# Designing a minibinder against YybR

The target was YybR, a putative helix-turn-helix transcriptional regulator from Hyphomicrobiales. The sequence used may represent one domain of the protein.

Target sequence: MHPDHLPEDCRPISNLLSRIGDKWTILVMRVLEQGEPIRFKELHRAIGGISQRMLTVTLRHLERDGLVIRTVYPTIPPRVEYELSERGLGLQQAMVPLFEWTKDNARDIYQSQIAFDLAKDKAVT

Starting minibinder, 66 residues: SLKEIIKEFLEENLGISSETAEILTVWFYDQFFDDDDEDFNAEEIMIVLDDLEDFAAAYREYVQNQ

Predicted structure:
């Protein structure tokens, strides 16, 4: 059964799970978990490898979900800061056991991938 | 152009000089887009417009409270 056939009452949950599975969402939330408001360019530098467009879109999605707070200071030039909301902090904390599981298992998963690929190569040759 | 739209919005909504509007326009554009970007999709344009409205509201409140 394809995910796009989920019942209507599961759609909000499915949408959230897709967002928190997004690499850039995870990285943004990890940088923001330190608790102090961060400017856009500081966040962009801390993540590395994300485009300004992707960071902007990622932050807007998180703001729309109520996970990130965006604060505008109307100076010239403007100052904009980002931080996790209480809901965002709660979600980040809920994800900690998942991150620890991944850390503990990543090496073994990589070795499984190598063994699988080697078995496929030998079967072909 | 998107820069012209940004500048016109700032001039019309903030009561600022054309020179100040130009400085802000460059800042808004550079904060959202990398150089060499050729296309903007509807979501990106809407984010820029929303950010402009947020700044305008904050600026009006700041000026009103001075």
């Amino acid at each position: 059964m394809h995910p796009d056939h989920l019942p209507e009452d599961c759609r909000p949950i499915s949408n959230l799970l897709s967002r928190i599975g997004d690499k850039w969402t995870i990285l943004v939330m990890r940088v923001l978990e330190q608790g102090e408001p961060i400017r856009f360019k500081e966040l962009h530098r801390a993540i590395g490898g994300i485009s300004q467009r992707m960071l902007t879109v990622t932050l807007r999605h998180l703001e729309r979900d109520g996970l990130v707070i965006r604060t505008v200071y109307p100076t010239i030039p403007p100052r904009v800061e980002y931080e996790l909301s209480e809901r965002g902090l709660g979600l980040q904390q809920a994800m900690v056991p998942l991150f620890e599981w991944t850390k503990d298992n990543a090496r073994d998963i990589y070795q499984s991938q190598i063994a699988f690929d080697l078995a496929k190569d030998k079967a072909v040759t | 152009s998107l820069k012209e739209i940004i500048k016109e919005f700032l001039e019309e909504n903030l009561g600022i000089s054309s020179e100040t509007a130009e400085i802000l326009t460059v800042w808004f554009y550079d904060q959202f887009f990398d150089d060499d970007d050729e296309d903007f999709n509807a979501e990106e344009i809407m984010i820029v417009l929303d950010d402009l409205e947020d700044f305008a509201a904050a600026y009006r409140e700041y000026v009103q409270n001075q």

The site on the target combined a largely basic helical surface (F40, K41, Q52, R53, T56, V57, R60) with strands bearing R70, V72 and V80 and a proline-rich loop from P74 to P78. The binder faced it with helix 2, helix 3 and the loop between them.

None of these binders was made or assayed, so all structures and outcomes are predictions. A script chose each candidate's mutations and applied them to the running best. Mutations always refer to the binder.

## Helix 2 and its surroundings

The first candidate combined V26E, W27E and E43K. Binder V26 had no lasting target contact, W27 lay against target P77, P78 and V80, and binder E43 hydrogen-bonded to target H61. Computed binding fell sharply from that of the starting design. The binder could not be placed reliably. Putting a charge on a nonpolar patch was a plausible cause, although the mutations were not separated.

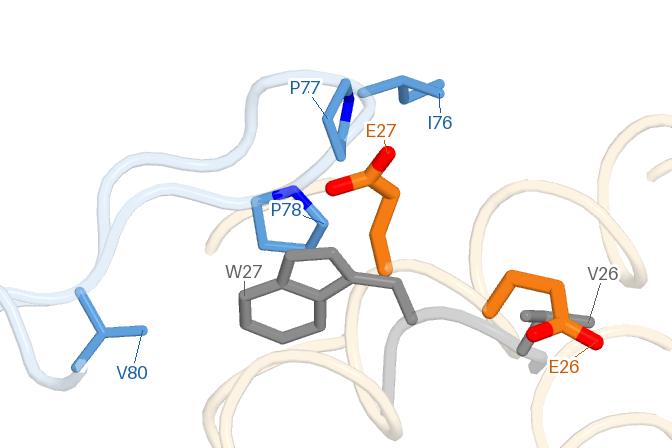
W27E and V26E are laid onto the earlier pose near target I76, P77, P78 and V80, with old side chains gray, new ones orange and target residues blue. The close-ups each come from a single predicted structure, whose polar contacts are dashed; the text goes by what most predictions agree on, which may be fewer bonds.

Next came W27S, F33Y and D51I. Binder W27 covered the target's proline patch, F33 touched target R53, and D51 formed salt bridges with target R60 and R70. The set was predicted to be helpful and became the running best. S27 kept only target P77, Y33 spread across target Q52, R53 and T56, and I51 rested on target R70. Helix 2 also changed partners, gaining target F40, K41 and the P78 backbone while giving up some earlier contacts. The tyrosine's wider reach or a better seating of the helix may have contributed, but no single mutation could be credited.

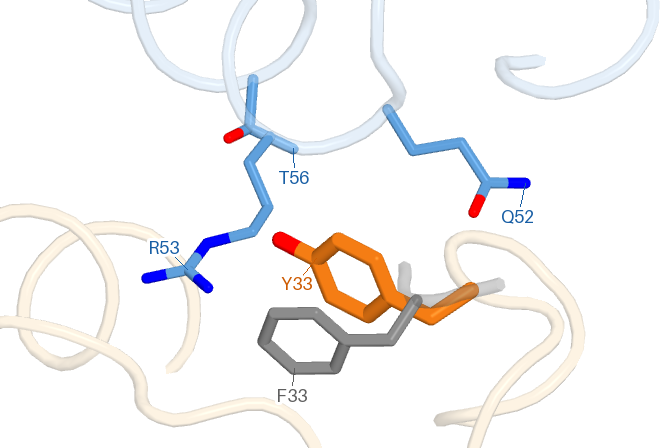
F33Y is shown with target Q52, R53 and T56, the old binder laid onto the new pose.

S27W, F28I and D34H were then made in this new design. Binder S27 and F28 touched target P77 and P78 respectively, while D34 paired with target K41 and hydrogen-bonded to target Q52. The combination was predicted to be very harmful. No dependable complex emerged, perhaps because the salt bridge was removed or tryptophan no longer suited the arrangement of helix 2.

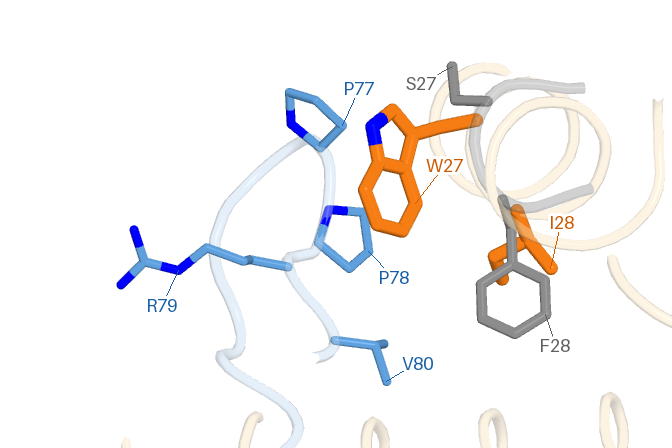
S27W and F28I are shown near target P77, P78, R79 and V80.

F32W enlarged a residue that sat against target F40 and V80 and bonded through its backbone to target Q52. Computed binding went down steeply. Yet W32 retained those contacts and added a hydrogen bond to target Y82, while binder E38 lost its salt bridge to target R53. These contacts did not explain so large a drop.

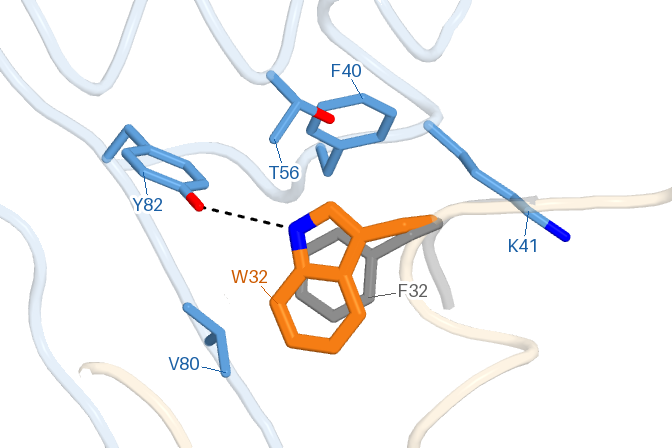
F32W is shown among target F40, K41, T56, V80 and Y82.

Another candidate carried Q31Y, I47W and I51D. Binder Q31 hydrogen-bonded to the backbone of target P78, I47 nestled against target T56, V57 and R60, and I51 leaned on target R70. Together they were predicted to be strongly harmful. No binding arrangement could be trusted, and crowding by the two new aromatic rings was one possible reason.

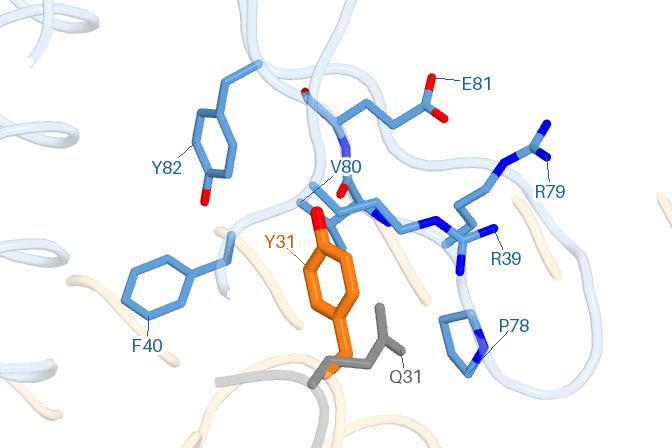
Q31Y is laid onto the earlier pose near target F40, P78, R79 and V80.

## Helix 3 and the target's arginines

E44D shortened a side chain that lay along target R53 and formed a salt bridge with it. Computed binding went down. D44 kept both interactions, but binder Y33 lost contact with target Q52 and R53, and binder F40 also parted from target R53. The shorter acid may have held the arginine in a position less suited to its other partners.

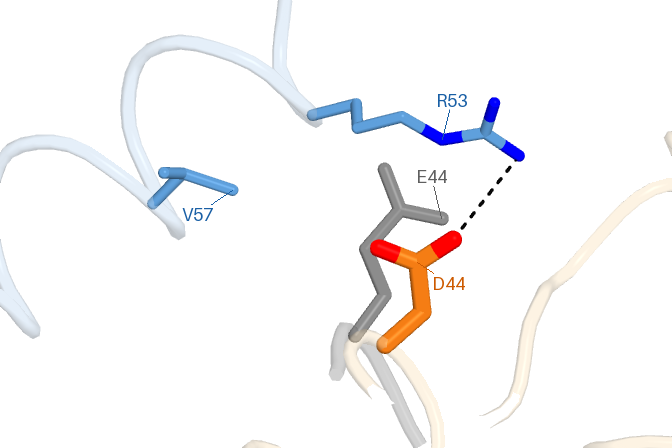
E44D is shown beside target R53 and V57.

L24Y, D34E and I47L came together. Binder L24 touched target I76 and P78, D34 engaged target K41 and Q52, and I47 met target T56, V57 and R60. A large fall in computed binding followed. The binder's placement was uncertain, leaving the cause open. Two of the mutations preserved chemical character, but they changed length or branching, which can matter in a close fit.

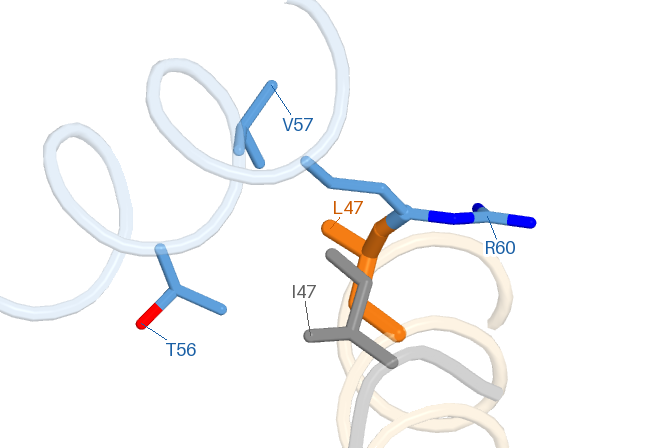
I47L is shown against target T56, V57 and R60.

Near the end of helix 3, Y62W replaced a ring resting on target P74. It was predicted to be harmless but offered no clear gain and was not kept. W62 still touched that proline, and a salt bridge to target R53 passed from binder E38 to D37. Either aromatic ring apparently gave the proline an adequate surface.

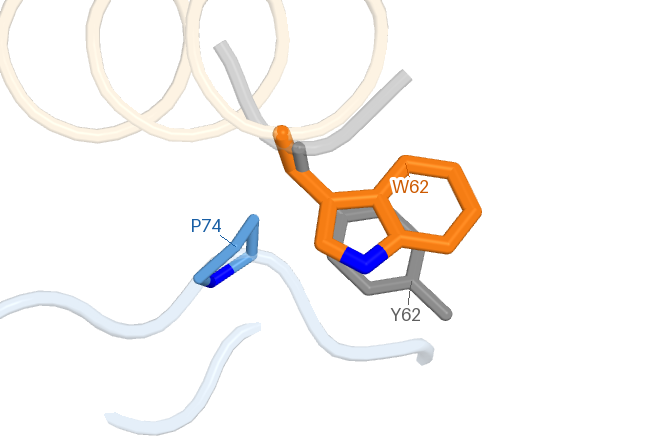
Y62W is shown next to target P74.

The following candidate joined D34S, E44D and F55R. Binder D34 and E44 paired with target K41 and R53 respectively, and F55 covered target V72, P74 and P78. This was predicted to be highly harmful, and no reliable pose was found. E44D had already been unfavorable alone. Removing an acid and bringing arginine to a nonpolar patch in a basic site probably added to the cost.

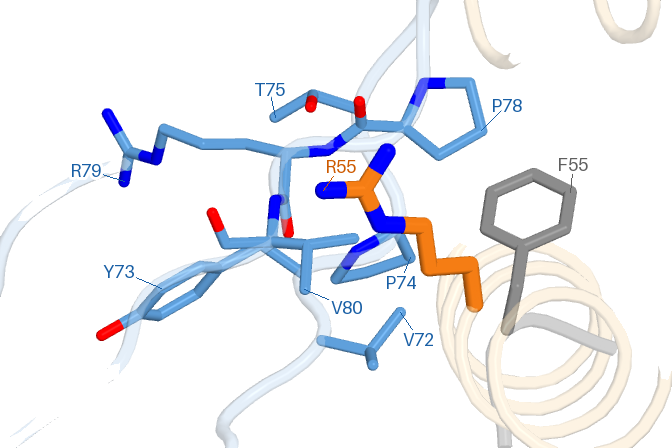
F55R is laid onto the earlier pose near target V72, P74, P78 and V80.

I47D put an acid where isoleucine had contacted target T56, V57 and R60. Computed binding declined. D47 reached only target R60, which suggested that a negative charge near the arginine could not make up for lost nonpolar contact with the threonine and valine.

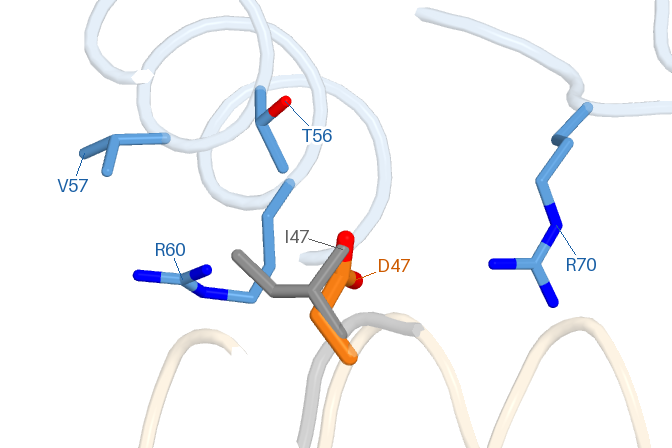
I47D is shown with target T56, V57, R60 and R70.

I47H, D50E and I51E altered one face of helix 3, where I47 occupied that same patch, D50 formed a salt bridge with target R60, and I51 touched target R70. Computed binding dropped far below that of the running best. Without a credible complex, new contacts could not be assigned, but replacing both isoleucines with polar residues may have removed useful hydrophobic surface.

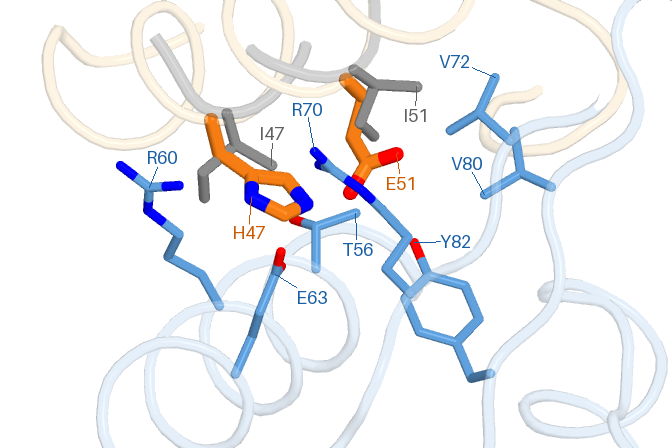
I47H and I51E are laid onto the earlier pose near target T56, R60, E63 and R70.

## Around the target's proline-rich loop

A58W placed a large ring where alanine had touched target P74. The mutation was predicted to be harmful. W58 reached target I76 as well as P74, but binder F55 lost target V72 and P74. The tryptophan seemed to gain its contact at a neighbor's expense.

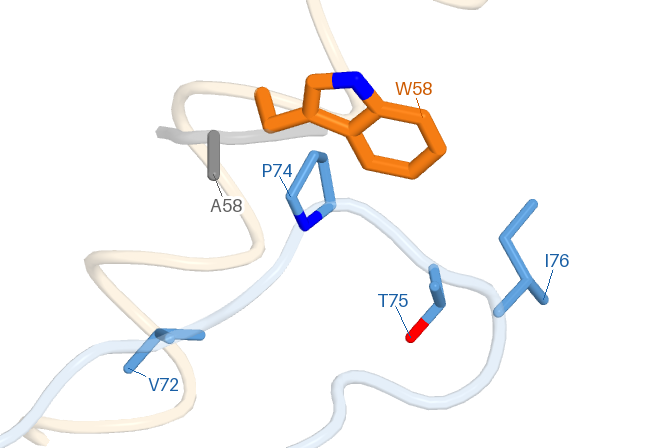
A58W is shown by target V72, P74, T75 and I76.

In the candidate with E4A, S27F and Y33F, the original E4 had no persistent target contact, S27 touched target P77, and Y33 spanned target Q52, R53 and T56. Computed binding went down greatly. A4 stayed off the interface and F27 added target I76, but F33 held only target R53, and binder D34 lost a hydrogen bond to target Q52. Loss of the hydroxyl at 33, renewed bulk at 27, or both could have been responsible.

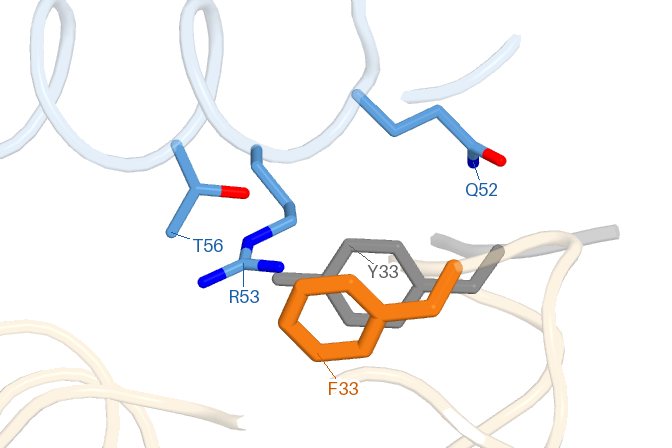
Y33F is shown alongside target Q52, R53 and T56.

L24E, D30S and D39E followed. Binder L24 lay on target I76 and P78, while D30 and D39 made backbone hydrogen bonds to target K41 and R53 respectively. The set was predicted to be harmful. Both backbone bonds survived, but E24 lost target P78, while binder Y59 gained target I76. A charge beside the nonpolar loop was a likely liability, though it was not tried alone.

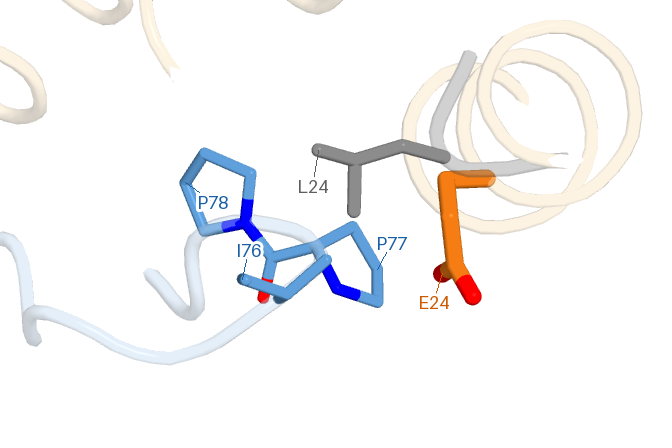
L24E is shown facing target I76, P77 and P78.

F55Y added a hydroxyl to the ring that contacted target V72, P74 and P78. Computed binding went up substantially, and this candidate became the running best. Y55 now lay on target P78 and V80. Farther away, binder Y33 gained target F40 and lost R53, and binder E38 exchanged its salt bridge with target R53 for a hydrogen bond to that residue's backbone and contact with target Q52. No hydrogen bond from Y55 to the target was seen, so the gain may have come from a resettling of the interface.

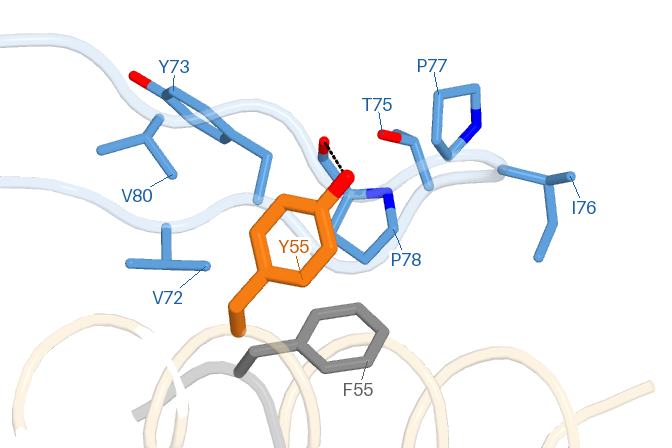
F55Y is shown with the target segment that includes V72, I76, P78 and V80.

## The binder's acidic loop

With Y55 carried forward, D39E lengthened a residue that by then only grazed target R53. Computed binding was essentially unchanged, and the running best stood. E39 remained just as peripheral, while binder E38 recovered its salt bridge to target R53 and lost contact with target Q52, possibly an even trade.

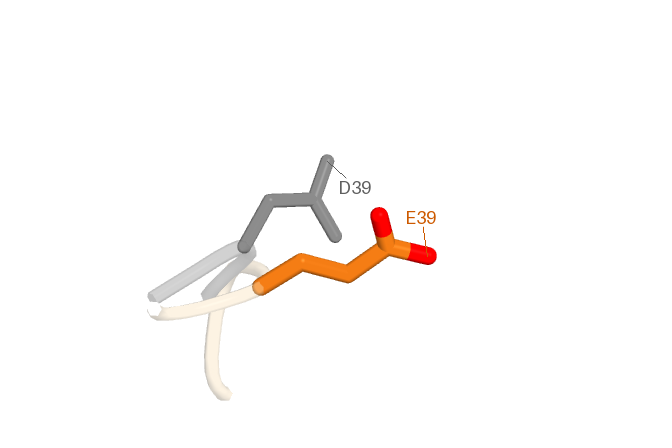
D39E is shown with no target residue near enough to be drawn.

E22Q, D39V and M46A changed that same marginal aspartate and two residues without steady target contacts. They were predicted to be harmless and were not adopted. V39 only brushed target R53, and Q22 and A46 stayed out of the interface, which probably explained the tolerance.

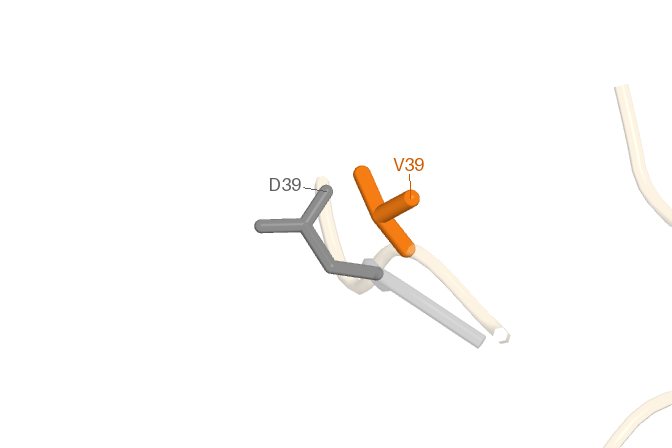
D39V is shown with no target residue within drawing range.

## The whole interface

The best design overall carried W27S, F33Y, D51I and F55Y. Its computed binding was far above that of the start, and its interface was modelled with confidence.

Final sequence: SLKEIIKEFLEENLGISSETAEILTVSFYDQFYDDDDEDFNAEEIMIVLDILEDYAAAYREYVQNQ

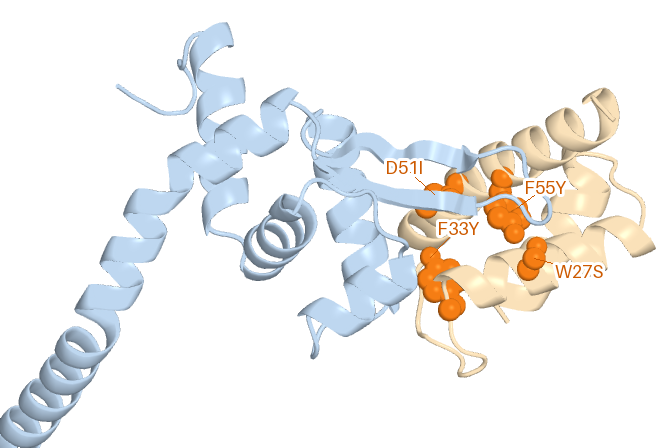
The final complex is shown with the target pale blue, the binder pale orange and side chains that differ from the start as orange spheres.

At the target's proline-rich loop and strands, the predictions favored tyrosine at binder position 55, the only gain traced to a single mutation. They preferred phenylalanine at 32 and alanine at 58 over tryptophan, and accepted either tyrosine or tryptophan at 62. Binder L24 and a small S27 also appeared suitable, on the evidence of combined mutations only.

Across the basic surface, the predictions favored a mixture of acids and hydrophobic contact. Binder E44 suited target R53 better than the shorter aspartate, and binder D34, D50 and D54 paired with target K41, R60 and R70 respectively. Among those acids, binder position 47 did best with isoleucine, while Y33 and I51 were supported as part of a group.

The predictions argued against charges on the nonpolar patches, polar replacements for the isoleucines at 47 and 51, and extra bulk at 32 or 58, even when it added a contact. Binder positions 22, 39 and 46 appeared to leave room for variation.